# Editing a minibinder against a C-type lectin domain protein

The target is a C-type lectin domain-containing protein from Marmotini, the marmots and ground squirrels; the sequence may cover only one domain.

Target sequence: MQFISYYTYRAQFFKSLIAHEVFSHHLCLIHVLRVMLSNSFHNPSYPLASSLPLPSITLKFLHYFQAHPILLAIMRKVWSCCPKNWKSFSSSCYFFSTDAKSWNSSQENCSRMEAHLVVINSKEEQDFLTQNMDKTAAYFVGLSDPEGHGHWQWVDQTPYNQSATFWHPGDPSHSEERCVIVNHRPTSLKWGWNDILCKNHQGSVCEMMNFYL

The binding site is mostly loops, including Asp134 to Ala138, Gly170 to Glu177, and Pro186 and Thr187, with strand residues such as Asn183, Arg185 and Asn194.

The starting binder, 94 residues long: MSVTISLESRDGNKLTLKLTSSDPDVTVPATIYWKDKDTGEDKSVPVEIKGGTEKVTVTVPVKPGEISRFQVEYKDNDGKIKEGFLQFKVKKSQ

Structure prediction before any mutation:
């Protein structure tokens, strides 16, 4: 009762997020309500709301699904809740933009959306990204070499992993080119990383962590 | 050395593209690539940039409100493959 009333109380915020698919979109609504709770919403009419962080809500759902083995199996599947016009992969949400900006402006734009320039951790992630890119555009990613010494750094401090790099042949090649794009080369018919000037204006990909129960 | 690509002029579907090389003393072989939006076909035109600047006229359907994109590919003085990018959008009549 109180749980449902709390969600209804904020329903006008979630009109565009209400989904017709019963099960998968219900968890997306819970995720959005968690963000609202984390933004210091406090309502004295719901004394448990200020003390009802995500674990208490999650515990009630766990008890419900533990009593229903088939529903528990469905619930164990990782599923995503991403903002409108963002694409889901694994545990992340991605926003692809061809609006041309410098690397710094692209990172600032991602930050305004509570995201960051994409961090590429695997071949599977690289493949997902390129499947969603326009072959005629180039996209900044969250990799840079700020000092120009070949010390590539991800924006989220993920260690640079030599076994998960996707450079075009011959790249990186210039110390003045301290930022990284993903693009498709017409001559090789391959996607890859290219070092370019950070001031060049390119598209970008933003990434944020997907919220799961 | 670098090559830039820009839109010099447009007359409907006829685009005059300008390639500018930072080294006018070297003839730079380059290729301009784009996608035909109506057929999905990949298109290209080879260009030699002589004297630092070259112009190429191509016929490309330009749809208002849609982004048109071109890529130039060339090799720099060190043999590295490099790309230049051009995009623009013609505003809708609204």
């Amino acid at each position: 009762m109180q749980f449902i009333s709390y969600y209804t109380y904020r329903a006008q915020f979630f009109k565009s997020l209400i989904a017709h698919e019963v099960f998968s979109h219900h968890l997306c609504l819970i995720h959005v309500l968690r963000v609202m709770l984390s933004n210091s919403f406090h309502n004295p009419s719901y004394p448990l709301a200020s003390s009802l962080p995500l674990p208490s809500i999650t515990l009630k759902f766990l008890h419900y699904f533990q009593a229903h083995p088939i529903l528990l199996a469905i619930m164990r599947k990782v599923w995503s809740c991403c903002p409108k016009n963002w694409k889901s992969f694994s545990s992340s949400c991605y926003f692809f933009s061809t609006d041309a900006k410098s690397w710094n402006s692209s990172q600032e734009n991602c930050s305004r959306m509570e995201a960051h320039l994409v961090v590429i951790n695997s071949k599977e992630e690289q493949d997902f990204l390129t499947q969603n890119m326009d072959k005629t555009a180039a996209y900044f990613v969250g990799l840079s070499d700020p000092e120009g010494h070949g010390h590539w750094q991800w924006v989220d401090q993920t260690p640079y992993n030599q076994s998960a790099t996707f450079w075009h042949p011959g790249d990186p090649s210039h110390s003045e080119e301290r930022c990284v794009i993903v693009n498709h080369r017409p001559t090789s018919l391959k996607w890859g990383w290219n070092d370019i000037l950070c001031k060049n204006h390119q598209g970008s990909v933003c990434e944020m962590m997907n919220f799961y129960l | 050395m670098s090559v830039t690509i820009s839109l010099e002029s447009r007359d409907g579907n006829k685009l005059t593209l300008k390639l500018t090389s930072s080294d006018p003393d070297v003839t730079v072989p380059a290729t301009i690539y784009w996608k035909d939006k109506d057929t999905g076909e990949d298109k290209s035109v080879p260009v030699e940039i002589k004297g630092g600047t070259e112009k190429v006229t191509v016929t490309v359907p330009v749809k208002p409100g849609e982004i048109s994109r071109f890529q130039v590919e060339y090799k720099d003085n060190d043999g590295k493959i490099k790309e230049g990018f051009l995009q623009f959008k013609v505003k809708k009549s609204q």

Nothing here is measured: all structures and binding effects come from computation. Each variant is built on and compared with the reference, the best design so far. Edited residues always belong to the binder.

## Aspartate 76 to threonine, lysine 80 to tyrosine

Asp76 hydrogen-bonds to target His174. Lys80 forms salt bridges with target Asp171, Glu177 and Asp195, and contacts Ser173 and His174. The pair leaves predicted binding about the same, and the reference stays. The variant cannot be placed reliably, so its contacts are unknown.

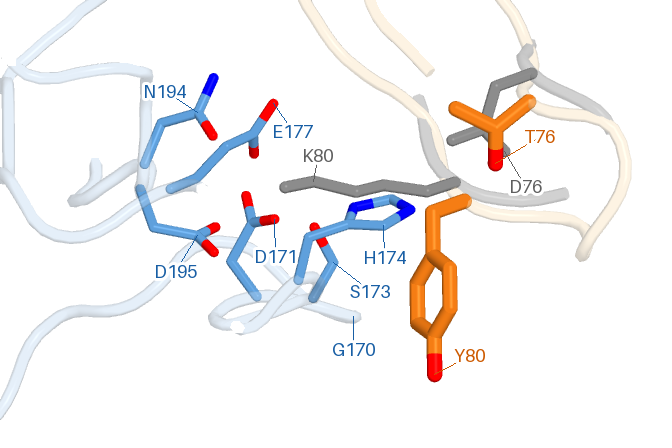
Lysine 80 to tyrosine and aspartate 76 to threonine near Asp171, His174 and Glu177, with old side chains gray, new ones orange and target residues blue. Here and below, any dashes link polar atoms that lie close in one sampled model; the description keeps to bonds found in a majority of the models.

## Glutamate 83 to leucine

Glu83 forms a salt bridge with target Arg185 and a hydrogen bond with Asn194. Leucine is predicted to weaken binding and is dropped. Losing those polar contacts may matter in this design, but the modelled arrangement is too uncertain to tell.

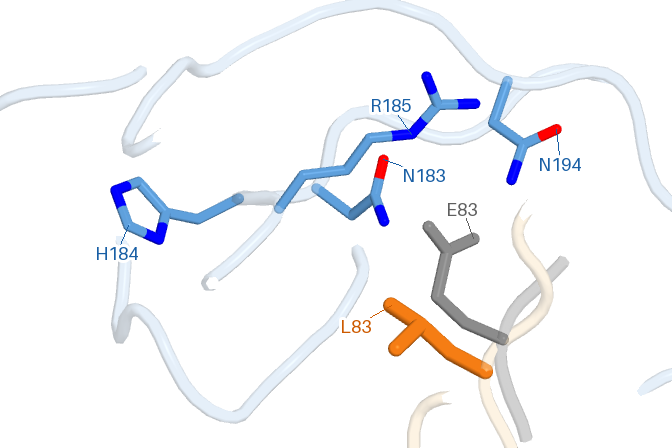
Glutamate 83 to leucine, with target Arg185 and Asn194.

## Lysine 80 to asparagine

Lys80, in strand 7, reaches the target's acidic cluster and Ser173. This edit is predicted to strengthen binding, giving a new reference. Asn80 only rests against Ser173, while binder Lys35 gains contact with target Thr136. Perhaps the salt bridges did not repay the cost of immobilizing a long side chain and stripping away its water.

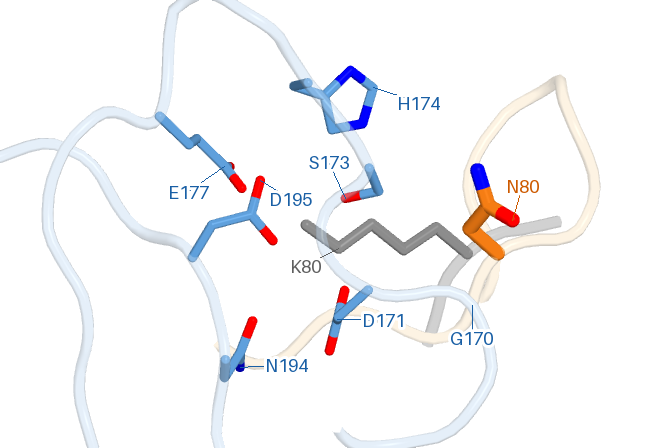
Lysine 80 to asparagine, with target Asp171, Ser173, Glu177 and Asp195.

## Tyrosine 33 to leucine

Tyr33, in strand 3, lies against target Pro186. Leucine is predicted to weaken binding sharply and is discarded. No dependable placement emerges, but aromatic rings stack well on proline, and a branched side chain may be a poor substitute.

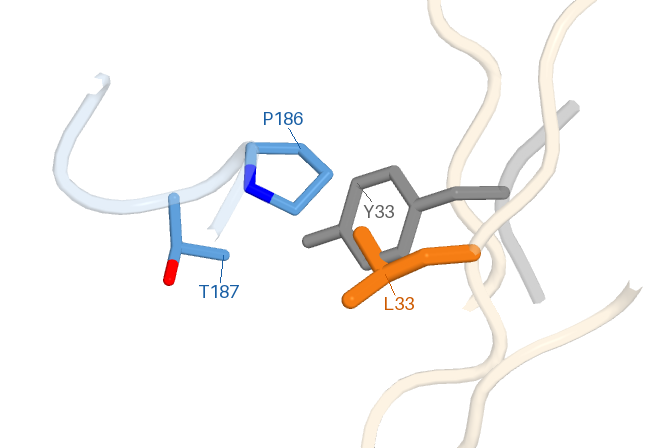
Tyrosine 33 to leucine, with target Pro186 and Thr187.

## Asparagine 80 to histidine, glutamate 83 to glutamine

Asn80 touches target Ser173, while Glu83 pairs with Arg185 and now hydrogen-bonds to Asn183 and Asn194. Predicted binding hardly moves, so neither edit is kept. His80 adds contact with target Gly170, and Gln83 keeps the hydrogen bonds without the salt bridge. Either that bridge matters little or the edits offset each other.

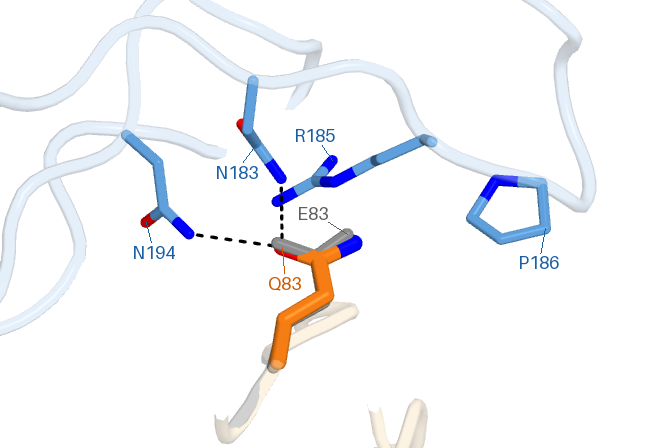
Glutamate 83 to glutamine, with target Asn183, Arg185 and Asn194.

## Glutamate 83 to asparagine

Glu83 again starts in contact with target Asn183, Arg185 and Asn194. The edit has no clear effect on predicted binding, and the reference holds. Asn83 hydrogen-bonds only to Arg185, as does the backbone of binder Ile81. Negative charge appears dispensable here.

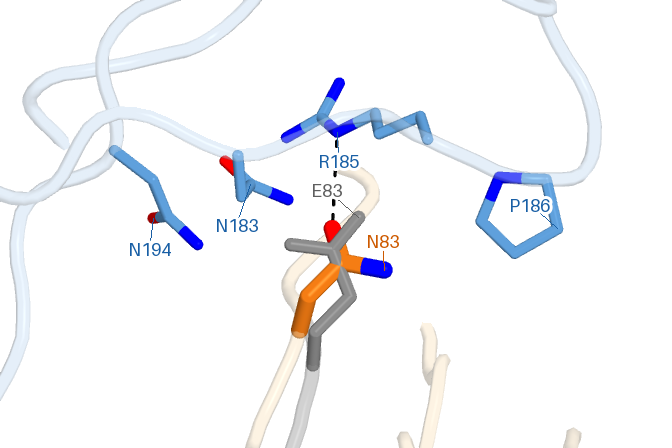
Glutamate 83 to asparagine, with target Asn183, Arg185 and Asn194.

## Tyrosine 33 to phenylalanine

Tyr33 meets target Pro186, with no hydrogen bond from its hydroxyl to the target. Phenylalanine is predicted to strengthen binding and is carried forward. Phe33 covers both Pro186 and Thr187, binder Glu73 also reaches Pro186, and the Ile81 backbone bonds to target Arg185. Without the hydroxyl, the ring probably settles more closely against this loop.

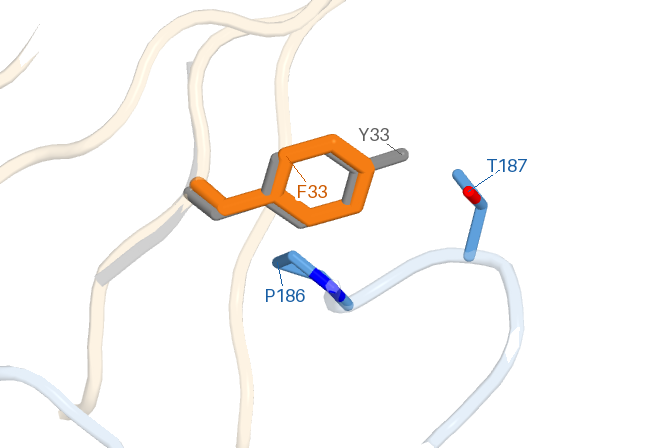
Tyrosine 33 to phenylalanine, with target Pro186 and Thr187.

## Phenylalanine 33 to tyrosine, glutamate 73 to asparagine, aspartate 76 to glycine

Phe33 and Glu73 both contact target Pro186 and Thr187, with Glu73 hydrogen-bonding to the latter. Asp76 bonds to target His174. Together the edits are predicted to weaken binding greatly, and all are dropped. The complex is too uncertain to read. Undoing Phe33 probably contributes, but the effects cannot be separated.

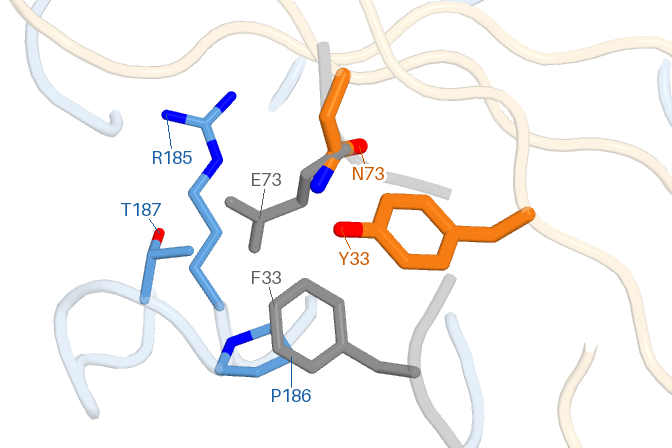
Glutamate 73 to asparagine and phenylalanine 33 to tyrosine, with target Pro186 and Thr187.

## Asparagine 80 to histidine, phenylalanine 85 to tyrosine

Asn80 now only grazes target Gly170 and Ser173, while Phe85 sits against Ala138, Ile181, Asn183 and Gln202. The pair is predicted to strengthen binding and joins the reference. His80 leans on Ser173. Tyr85 lies along target Thr136, Ala137 and Ala138 and hydrogen-bonds to Asn183. That polar partner may explain why a hydroxyl suits this position, though neither edit is isolated.

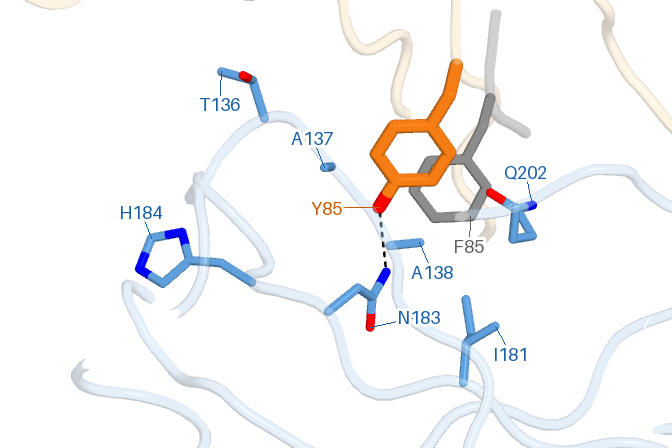
Phenylalanine 85 to tyrosine, with target Thr136, Ala137, Ala138 and Asn183.

## Serine 2 to glutamine, glutamate 83 to serine, lysine 91 to proline

Ser2 and Lys91 sit in loops without lasting target contact, while Glu83 engages target Asn183, Arg185 and Asn194. This variant is predicted to strengthen binding and becomes the reference. Gln2 brushes target Leu197 and Asn200, Ser83 only skims Asn183, and Pro91 stays clear. These contacts do not explain the gain, but they again suggest that the Glu83 network is expendable.

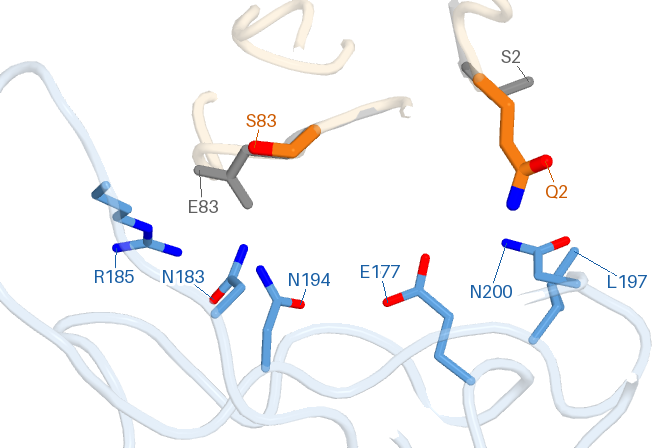
Glutamate 83 to serine and serine 2 to glutamine, with target Asn183, Arg185, Leu197 and Asn200.

## Lysine 35 to isoleucine

Lys35, which began near the like charge of target Lys135, now has no persistent contact. Isoleucine is predicted to strengthen binding and is retained. Ile35 nestles against target Lys135 and Thr136. It probably supplies a nonpolar partner for the lysine's carbon chain and the threonine's methyl, with no risk of charge repulsion.

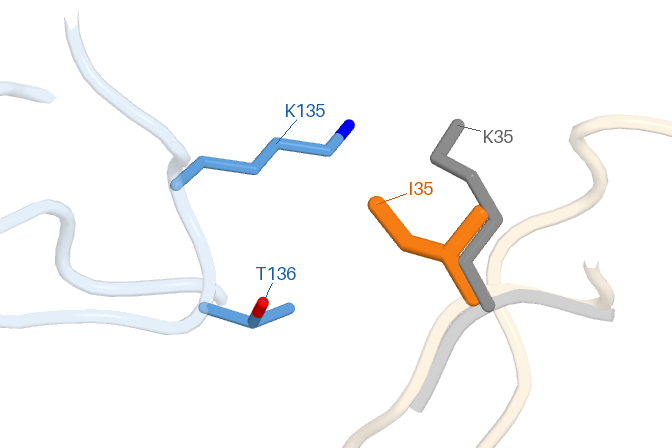
Lysine 35 to isoleucine, with target Lys135 and Thr136.

## Aspartate 25 to serine, valine 60 to threonine, glutamine 71 to isoleucine

Loop residues Asp25 and Val60 have no stable target contact. Gln71, in strand 6, touches target Pro186 and hydrogen-bonds to the His184 backbone. The combination is predicted to strengthen binding, and all three edits stay. Ser25 and Thr60 remain off the interface, Ile71 meets target Thr136, and binder Phe33 regains a lapsed contact with Thr187. Added nonpolar contact is a plausible cause, but the loop edits could contribute.

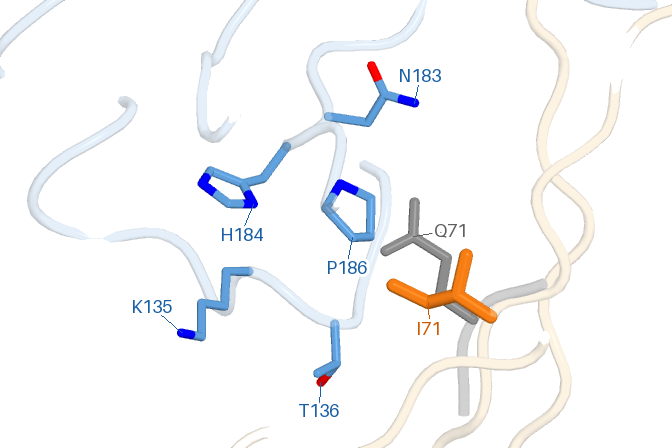
Glutamine 71 to isoleucine, with target Thr136, His184 and Pro186.

## Histidine 80 to asparagine, tyrosine 85 to phenylalanine

His80 contacts target Gly170 and Ser173, while Tyr85 spans Thr136 to Ala138 and bonds to Asn183. Reverting both is predicted to weaken binding, so the reference stands. Asn80 loses Gly170, and Phe85 shifts toward target Ile181 and Gln202 without the hydrogen bond. This supports His80 and Tyr85 as a pair, without dividing the credit.

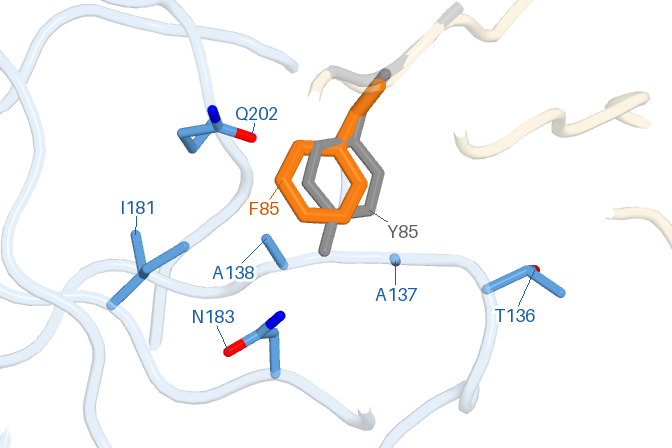
Tyrosine 85 to phenylalanine, with target Thr136, Ala138, Ile181, Asn183 and Gln202.

## Glutamate 73 to glutamine

Glu73, in strand 6, rests on target Thr187 and hydrogen-bonds to it. Glutamine is predicted to weaken binding substantially and is rejected. Gln73 keeps a hydrogen bond, but both it and binder Phe33 lose their close fit against Thr187. A charged carboxylate may hold this loop better than an amide, although the contacts only partly explain so large a loss.

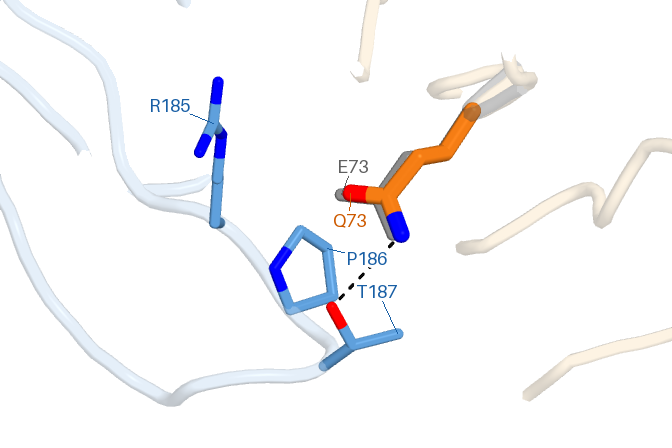
Glutamate 73 to glutamine, with target Arg185, Pro186 and Thr187.

## Serine 83 to leucine

Ser83 makes only faint contact with target Asn183. With leucine, predicted binding is essentially unchanged, and serine stays. Leu83 and binder Ile71 reach target Pro186, but the Ile81 backbone loses its bond to Arg185, so gains and losses may cancel. Leucine fared worse when it replaced glutamate in the starting design, suggesting that its effect depends on context.

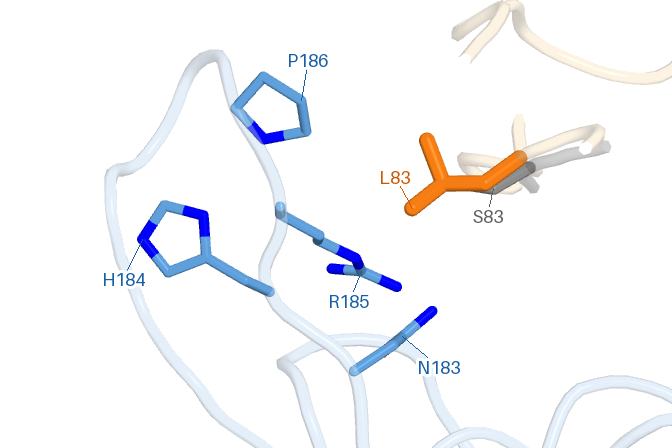
Serine 83 to leucine, with target Asn183, Arg185 and Pro186.

## The final design

The best design is the variant that introduced Ser25, Thr60 and Ile71. It also carries Gln2, Phe33, Ile35, His80, Ser83, Tyr85 and Pro91. It is predicted to bind far more strongly than the start, and its interface is modelled with confidence.

Final sequence: MQVTISLESRDGNKLTLKLTSSDPSVTVPATIFWIDKDTGEDKSVPVEIKGGTEKVTVTTPVKPGEISRFIVEYKDNDGHIKSGYLQFKVPKSQ

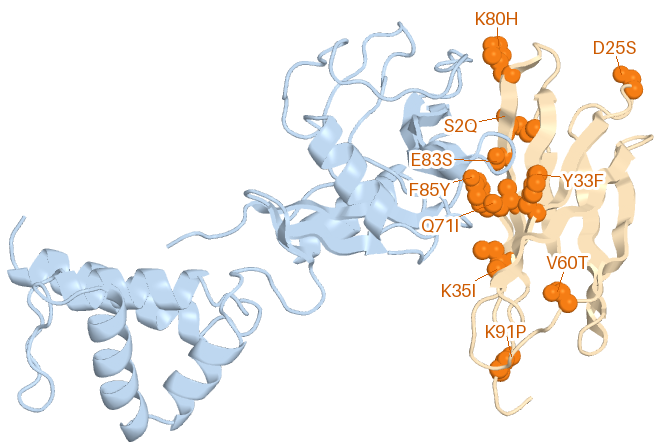
The final complex, with the target pale blue, the binder pale orange and side chains that differ from the start as orange spheres.

## What this target wants

The predictions favor phenylalanine at binder position 33 and glutamate at 73, both against the target's Pro186–Thr187 loop. They favor isoleucine at 35 against target Lys135 and Thr136, and probably also at 71. His80 near target Ser173 and Tyr85 bonded to Asn183 are favored together. Position 83 tolerates neutral polar side chains and needs no salt bridge.

Unedited binder residues complete the modelled interface: Arg69 pairs with target Asp134, Asp42 with Lys135, and Lys82 with Glu177 and Asp195, while Asp76 bonds to His174 and the Ile81 backbone to Arg185. Their individual importance is untested.

Above all, the predictions argue against leucine at 33 and glutamine at 73. Tyrosine at 33 and lysine at 35 or 80 are also less favored, even though Lys80 forms salt bridges with the target.